# Nanobody mutations against a mycobacterial SMP-30/gluconolactonase/LRE family protein

The target is an SMP-30/gluconolactonase/LRE family protein from Mycobacterium, possibly a single domain of it.

Target sequence: MFINGLAFTGEGPVGRSLLVTATLSSGLLAYAVAAPGAPSWAQARLVHTFDNGWPDGMLISPSGQAWVALTGADRIDVIDPGGECSAVLDLPAGSFPTNVCIGGAGLDELYVTAAGSQSLLRVRFDPSDPSDPSLL

Starting nanobody, numbered sequentially along the chain: EVQLVESGGGLVQPGGSLRLSCTTSTSLYGFIILGWYRQAPGKQRELVASIFFFGGIRYADSMKGRFTISRDNARNTVFLEMNNLTTEDTAVYYCNAFRLTRRSRGENYWGQGTQVTVSS

Co-folded model of the target and the binder:
């Protein structure tokens, strides 16, 4: 198994989990945080299995959703705490996204490392157009 | 289906204050953007203020310093505190919520609007 991205969810000792992406097995896994020793794979909970692509870097939203870069699928999948994919953000074909983070002065932009184009993509959420304040 | 219900509008004198509320039928945590827009008679709808899901806030330049947007996640409610109102703030105020979907497209949800009238 090849582990790649990692992030913690939640706050406090109860309900806190370590999320990891298992790139080669197309999985999002969760480990309970209450154990100080090294967790084993046998005790990981499978949160989500991706249909295609290679899950790599991720960020966790304030609501506990995982925004996961899928390198081979040129998109970001948004996985709810319960393990369902609730949203998809398509990226340019051939971008090969590897990681994602939030940025911008107002924390209103996603930044995506795009290994395929050897570039940094910026996805901006712009509410200033009331006729179409959608993702651009 | 997501429903947004605005309240708190009404008649107020110049220099007065109002607090608008927008209650959603679902958790606020699913939305990328929560915002307030307004439309005065004969004008296009314009942004007043927005909150992004990581907590960033944006105000239209003309509202800066007078208006405050906030959210109460436990009550699924977004607020707009409006201070030092003038007659030019007379408009219908709309709550908006935006989220991504599994079809790689956003969905916008709008309330029915609440009237704010600033008049002597």
């Amino acid at each position: 198994m090849f582990i790649n991205g990692l992030a913690f969810t939640g706050e406090g000792p109860v309900g806190r989990s370590l999320l990891v992406t298992a790139t080669l097995s197309s999985g999002l896994l969760a480990y309970a945080v209450a154990a100080p020793g090294a967790p084993s794979w046998a005790q990981a909970r499978l949160v989500h299995t991706f249909d295609n692509g290679w899950p790599d870097g991720m960020l966790i939203s304030p609501s506990g959703q995982a925004w996961v870069a899928l390198t081979g699928a040129d998109r970001i999948d948004v996985i709810d705490p319960g393990g369902e994919c609730s949203a998809v953000l398509d990226l340019p074909a051939g971008s090969f996204p590897t990681n994602v983070c939030i940025g911008g002065a107002g924390l209103d932009e996603l930044y995506v490392t795009a290994a395929g184009s050897q570039s940094l993509l910026r996805v901006r959420f712009d509410p200033s157009d009331p006729s179409d304040p959608s993702l651009l | 289906e997501v429903q947004l219900v605005e309240s708190g509008g009404g008649l107020v004198q110049p220099g007065g204050s109002l607090r608008l509320s927008c209650t959603t039928s679902t958790s606020l945590y699913g939305f990328i953007i929560l915002g307030w827009y307004r439309q005065a008679p004969g004008k296009q709808r314009e942004l007043v203020a927005s909150i992004f899901f990581f907590g960033g806030i944006r105000y239209a330049d003309s509202m800066k310093g007078r208006f405050t947007i906030s959210r109460d996640n436990a009550r699924n409610t977004v607020f707009l505190e409006m201070n030092n109102l003038t007659t030019e703030d007379t408009a219908v105020y709309y709550c908006n919520a935006f989220r991504l979907t599994r079809r790689s497209r956003g969905e916008n949800y709008w309330g029915q609007g609440t009237q704010v009238t600033v008049s002597s």

All structures and effects described here come from computation, not from experiment.

## Gly106 to Ile

The binder is modified by Gly106 to Ile, and its predicted affinity for the target rises. Glycine at this CDR3 position has no steady partner, whereas isoleucine rests against target Pro133, which suggests a useful hydrophobic contact. Nearby, binder Ser104 gains a backbone hydrogen bond with target Val88, while binder Asn108 gives up its contact with Pro133. This variant becomes the working design.

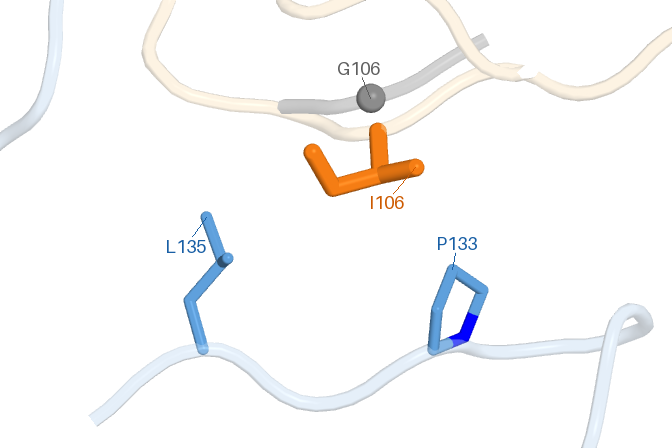
Gly106 to Ile beside target Pro133 and Leu135, with the old side chain in gray, the new one in orange and target residues in blue. These views use one predicted model apiece and draw its polar contacts as dashes; the text follows the consensus of the predictions, so the two can differ.

## Ile106 to Phe

Under Ile106 to Phe, predicted affinity holds steady. The ring keeps the contact with target Pro133 and also reaches target Phe125, but binder Tyr37 loses its hydrogen bond to the backbone of target Pro127. Gains and losses may cancel, with either hydrophobic side chain able to cover the proline. Ile106 stays.

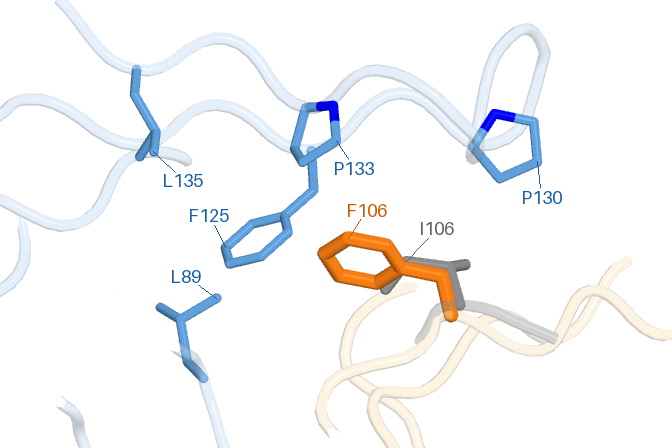
Ile106 to Phe with target Leu89, Phe125, Pro130, Pro133 and Leu135.

## Phe98 to His and Ser104 to Val

Computed against the working design, Phe98 to His with Ser104 to Val is strongly negative for binding. In the working design's CDR3, Phe98 lies against target Pro127 and Pro130, and Ser104 hydrogen bonds to the backbone of target Val88 and Asp90.

The variant cannot be placed reliably on the target, so its contacts are unknown. Histidine is more polar than phenylalanine and valine lacks serine's hydroxyl, so either mutation could be responsible. Neither is kept.

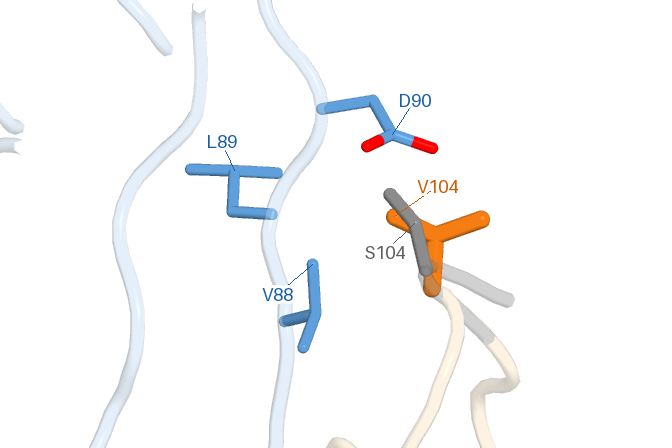
Ser104 to Val with target Val88, Leu89 and Asp90.

## Phe53 to Asn

Variant Phe53 to Asn is predicted to be affinity-lowering. The CDR2 phenylalanine sits against the target's aromatic Trp67 and Phe125, while asparagine only grazes target Pro62, Gln65 and Trp67. A small polar amide is probably a poor partner for those rings. The working design retains Phe53.

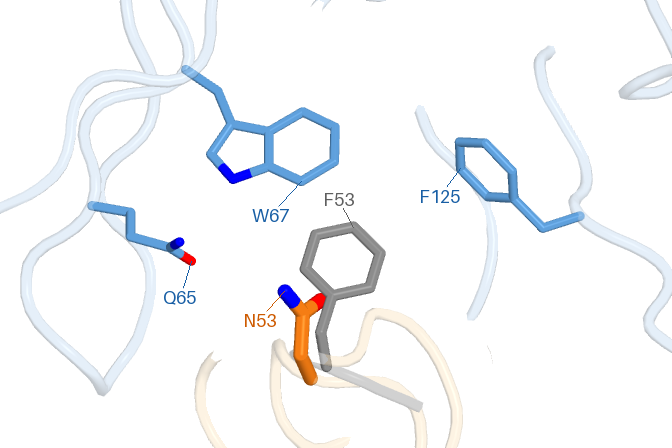
Phe53 to Asn with target Gln65, Trp67 and Phe125.

## Phe98 to Trp

The Phe98 to Trp variant outperforms the working design in modelled binding. Tryptophan keeps phenylalanine's contacts with target Pro127 and Pro130 and extends to Phe125 and Asp126. Prolines stack well against aromatic faces, and the broader indole plausibly covers more of this target loop. Trp98 is carried forward.

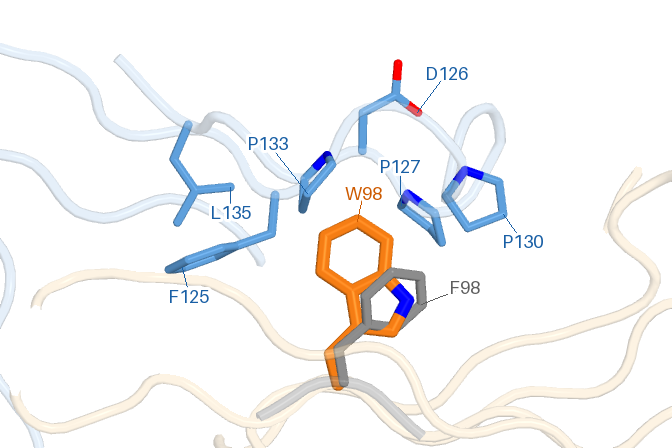
Phe98 to Trp with target Phe125, Asp126, Pro127, Pro130, Pro133 and Leu135.

## Leu100 to Ile

The Leu100 to Ile variant is assessed next, and its predicted binding is much weaker than that of the working design. This CDR3 leucine touches target Trp67, Ala87 and Val88. Isoleucine keeps only Ala87 of these and meets target Phe125 instead.

The two side chains are equal in size and similarly hydrophobic, so shape is the likely cause. Branching next to the backbone may keep isoleucine from fitting against the target strand. Leu100 remains.

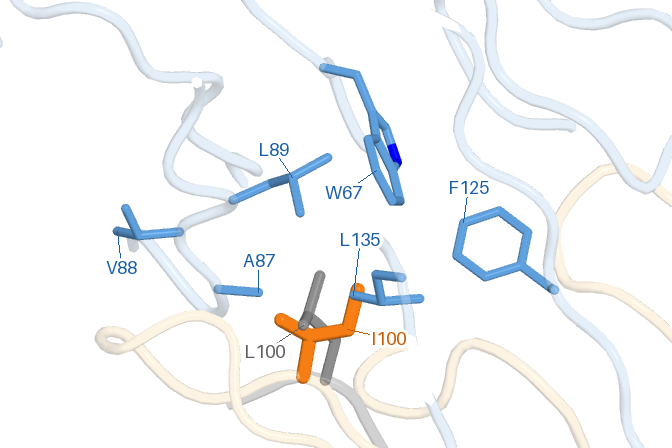
Leu100 to Ile with target Trp67, Ala87, Val88, Leu89, Phe125 and Leu135.

## Arg58 to Tyr

With Arg58 changed to Tyr, the binder's predicted affinity falls. The CDR2 arginine forms salt bridges with target Asp108 and Asp126 and leans on target Pro127. Tyrosine is uncharged and finds no lasting contact, which suggests that this acidic pair favors a long, positive side chain. The mutation is dropped.

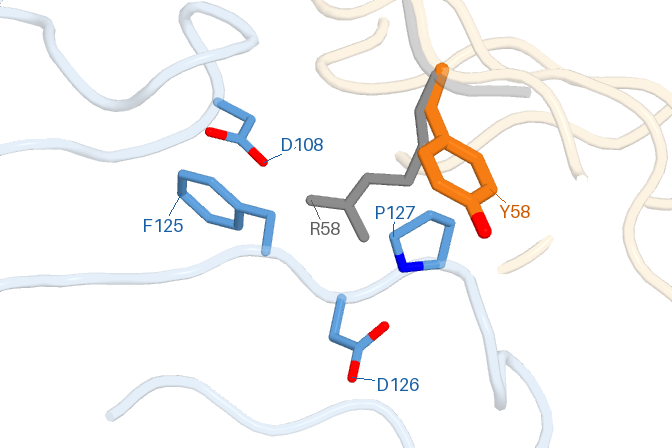
Arg58 to Tyr with target Asp108, Phe125, Asp126 and Pro127.

## Phe54 to Tyr

Under Phe54 to Tyr, computed affinity is about the same. Both rings at this CDR2 position contact target Leu59, Ser61, Pro62 and Ile102. The added hydroxyl makes no new hydrogen bond, so the shared ring appears to do the work. Phe54 stays.

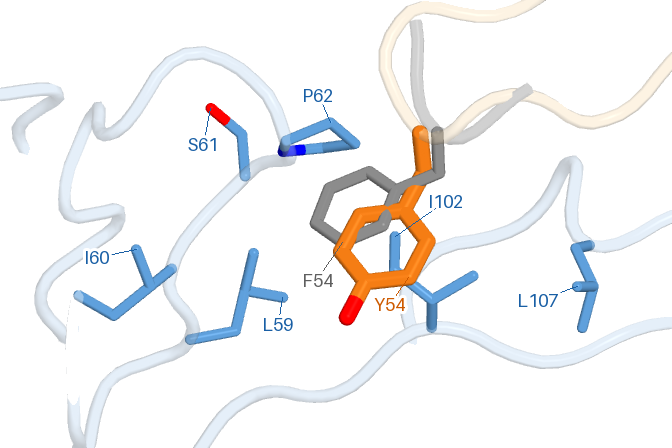
Phe54 to Tyr with target Leu59, Ile60, Ser61, Pro62, Ile102 and Leu107.

## Arg102 to Asn

Compared with the working design, Arg102 to Asn computes as strongly negative for binding. The CDR3 arginine lies along target Cys85 and Ser86 without a salt bridge, so its long aliphatic stem may be what counts. The shorter asparagine leaves both residues and merely brushes target Val88 and Asp90. Binder Tyr29 gains contacts with target Gln65 and Pro81, but these evidently do not compensate. The working design is unchanged.

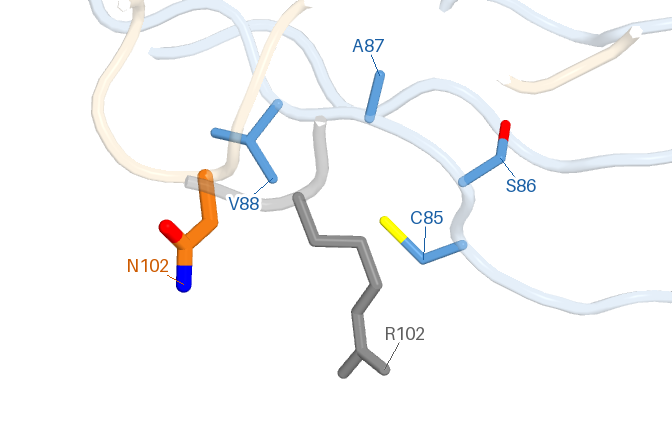
Arg102 to Asn with target Cys85, Ser86, Ala87 and Val88.

## Phe53 to Val and Arg102 to Leu

The variant combining Phe53 to Val with Arg102 to Leu is predicted to be affinity-enhancing. Leucine keeps arginine's contacts with target Cys85 and Ser86 and adds Ala87, consistent with a site that favors nonpolar surface over charge.

Phe53 meets target Ser61 and Trp67, whereas valine makes only glancing contact here. Its neighbor in the binder, Phe54, picks up target Trp67 and Leu110 while leaving Pro62. Neither mutation is tested alone, so the gain belongs to the pair, and both enter the working design.

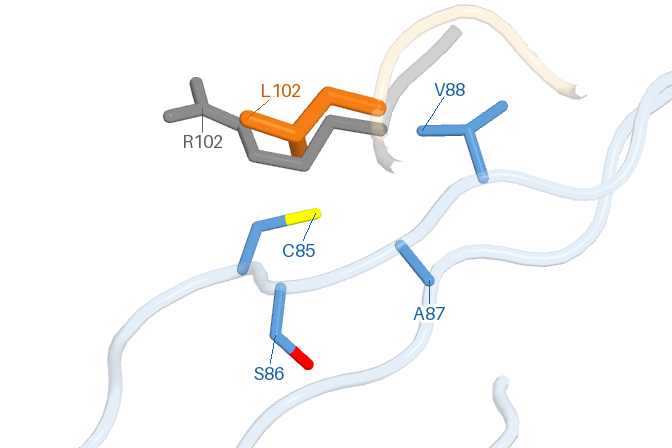
Arg102 to Leu with target Cys85, Ser86, Ala87 and Val88.

## Tyr29 to Val

The Tyr29 to Val variant parallels the working design in predicted binding. Either side chain at this CDR1 position touches target Ser63, so the large ring seems to add little. Tyr29 is left in place.

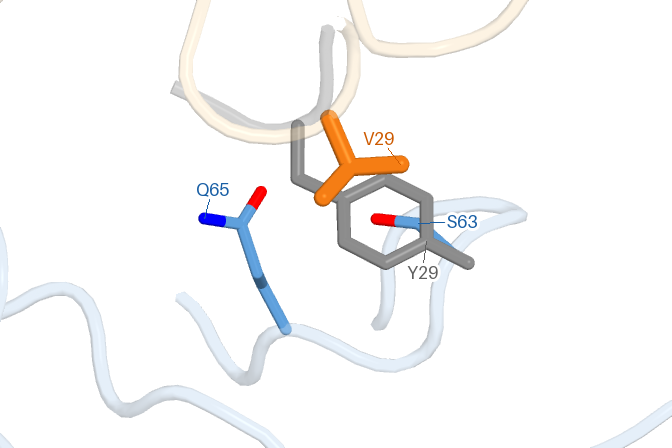
Tyr29 to Val with target Ser63 and Gln65.

## Ser50 to Ala

For the Ser50 to Ala variant, modelled binding is stronger than that of the working design. Both small CDR2 residues sit against target Pro127. Serine makes no hydrogen bond to the target, so removing its hydroxyl may give the proline a better nonpolar partner.

Around it, binder Phe52 gains contact with target Pro127. Binder Val53 now reaches target Phe125, which binder Trp98 and Ile106 release. Ala50 is adopted.

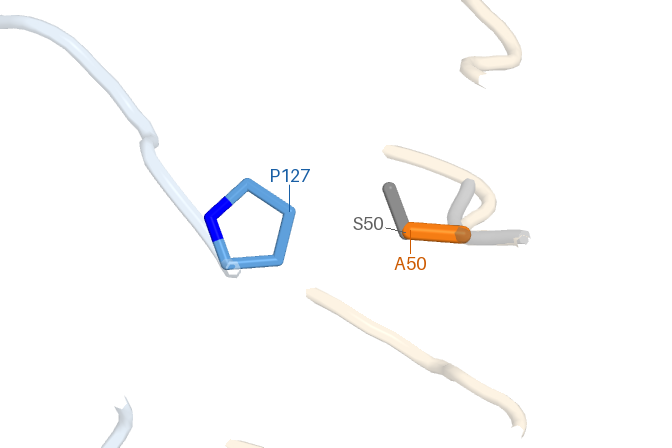
Ser50 to Ala with target Pro127.

## Tyr29 to Asp and Val53 to Ile

The binder is modified by Tyr29 to Asp and Val53 to Ile together, and its predicted affinity holds steady. Aspartate still touches target Ser63, although the backbone hydrogen bond from Tyr29 to target Gln65 is gone. Valine in the working design contacts target Trp67 and Phe125, while isoleucine only skims Pro62, Gln65 and Trp67. The contacts do not explain why these losses carry no net cost. Neither mutation is kept.

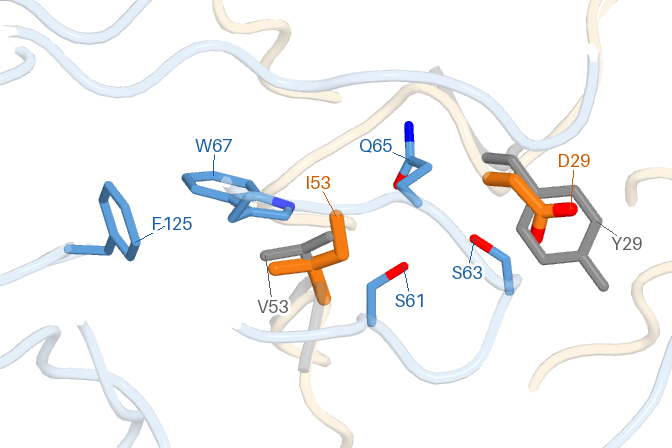
Tyr29 to Asp and Val53 to Ile with target Ser61, Ser63, Gln65, Trp67 and Phe125.

## Phe52 to Ile

Under Phe52 to Ile, expected affinity stays level. Isoleucine preserves this CDR2 position's contacts with target Asp108 and Phe125 but misses Pro127, and binder Phe54 gains contact with Phe125. Hydrophobic bulk seems sufficient here, even without a ring. Phe52 stays.

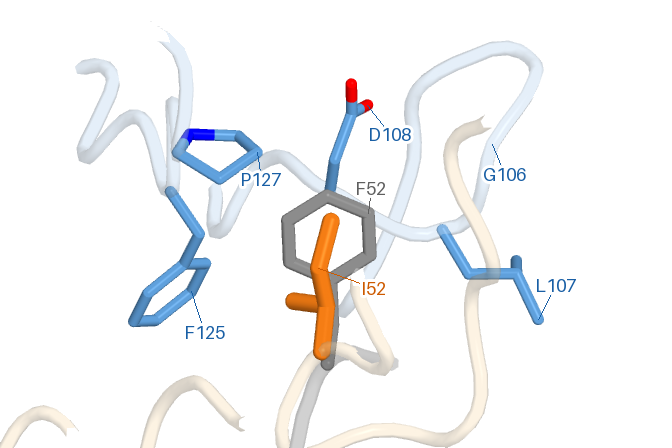
Phe52 to Ile with target Gly106, Leu107, Asp108, Phe125 and Pro127.

## Val53 to Ile

Computed on its own against the working design, Val53 to Ile is negative for binding. Isoleucine keeps valine's contact with target Trp67 but loses Phe125, and binder Trp98 parts from target Asp129.

Simple crowding is a doubtful explanation, since the larger phenylalanine also fits here in earlier designs. The same mutation is neutral alongside Asp29, so its cost may depend on context. Val53 is retained.

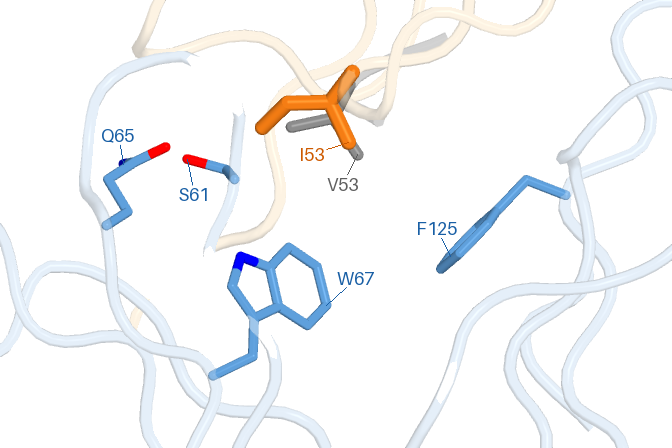
Val53 to Ile with target Ser61, Gln65, Trp67 and Phe125.

## Phe52 to Tyr and Ile106 to Gly

The variant pairing Phe52 to Tyr with Ile106 to Gly is predicted to be affinity-lowering. Tyrosine keeps the contacts with target Asp108, Phe125 and Pro127 and adds a hydrogen bond to the Phe125 backbone. Glycine gives up target Pro133 and only grazes Asp132, while binder Val53 loses target Trp67 and Phe125.

The drop agrees with the earlier benefit of Ile106, but a cost from Tyr52 cannot be excluded. Both mutations are dropped.

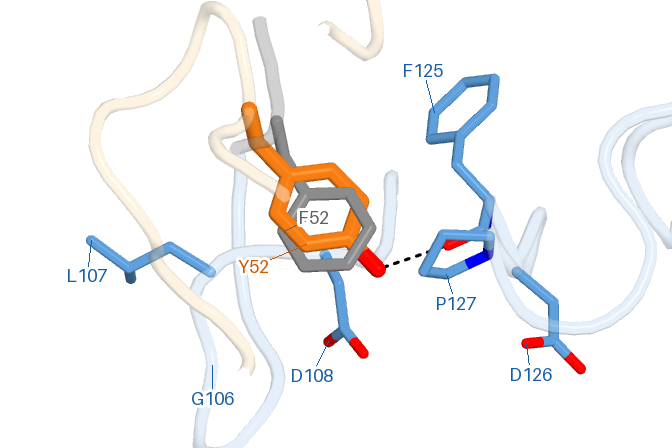
Phe52 to Tyr with target Gly106, Leu107, Asp108, Phe125, Asp126 and Pro127.

## Final design and target preferences

The best design carries Ser50 to Ala, Phe53 to Val, Phe98 to Trp, Arg102 to Leu and Gly106 to Ile. Its interface is modelled with confidence, and its predicted binding is far stronger than that of the starting nanobody.

Final sequence: EVQLVESGGGLVQPGGSLRLSCTTSTSLYGFIILGWYRQAPGKQRELVAAIFVFGGIRYADSMKGRFTISRDNARNTVFLEMNNLTTEDTAVYYCNAWRLTLRSRIENYWGQGTQVTVSS

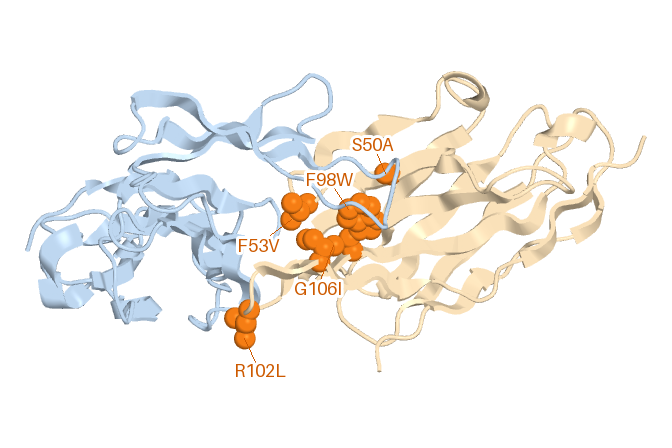
The whole final complex, with the target in pale blue, the binder in pale orange and the side chains that differ from the start as orange spheres.

Along the target's proline-rich loop, from Pro127 to Pro133, the predictions favor nonpolar cover: tryptophan at binder position 98, alanine at 50, and isoleucine or phenylalanine at 106. The adjacent target Asp108 and Asp126 favor keeping the charge of binder Arg58.

Along the target stretch from Cys85 to Asp90, they favor leucine at binder position 100 and a side chain with nonpolar reach at 102, where leucine does well in combination with Val53. Binder Thr101 and Ser104 hydrogen bond to the target backbone here, though neither is tested alone.

Around target Leu59, Trp67 and Phe125, they favor hydrophobic residues at binder positions 52 to 54. Position 52 accepts phenylalanine or isoleucine, and 54 accepts phenylalanine or tyrosine. Position 29 appears tolerant.

The predictions argue against asparagine at binder position 53 or 102, tyrosine at 58, and the pairs His98 with Val104 and Tyr52 with Gly106. They also disfavor two seemingly conservative swaps to isoleucine, at 100 and, on its own, at 53.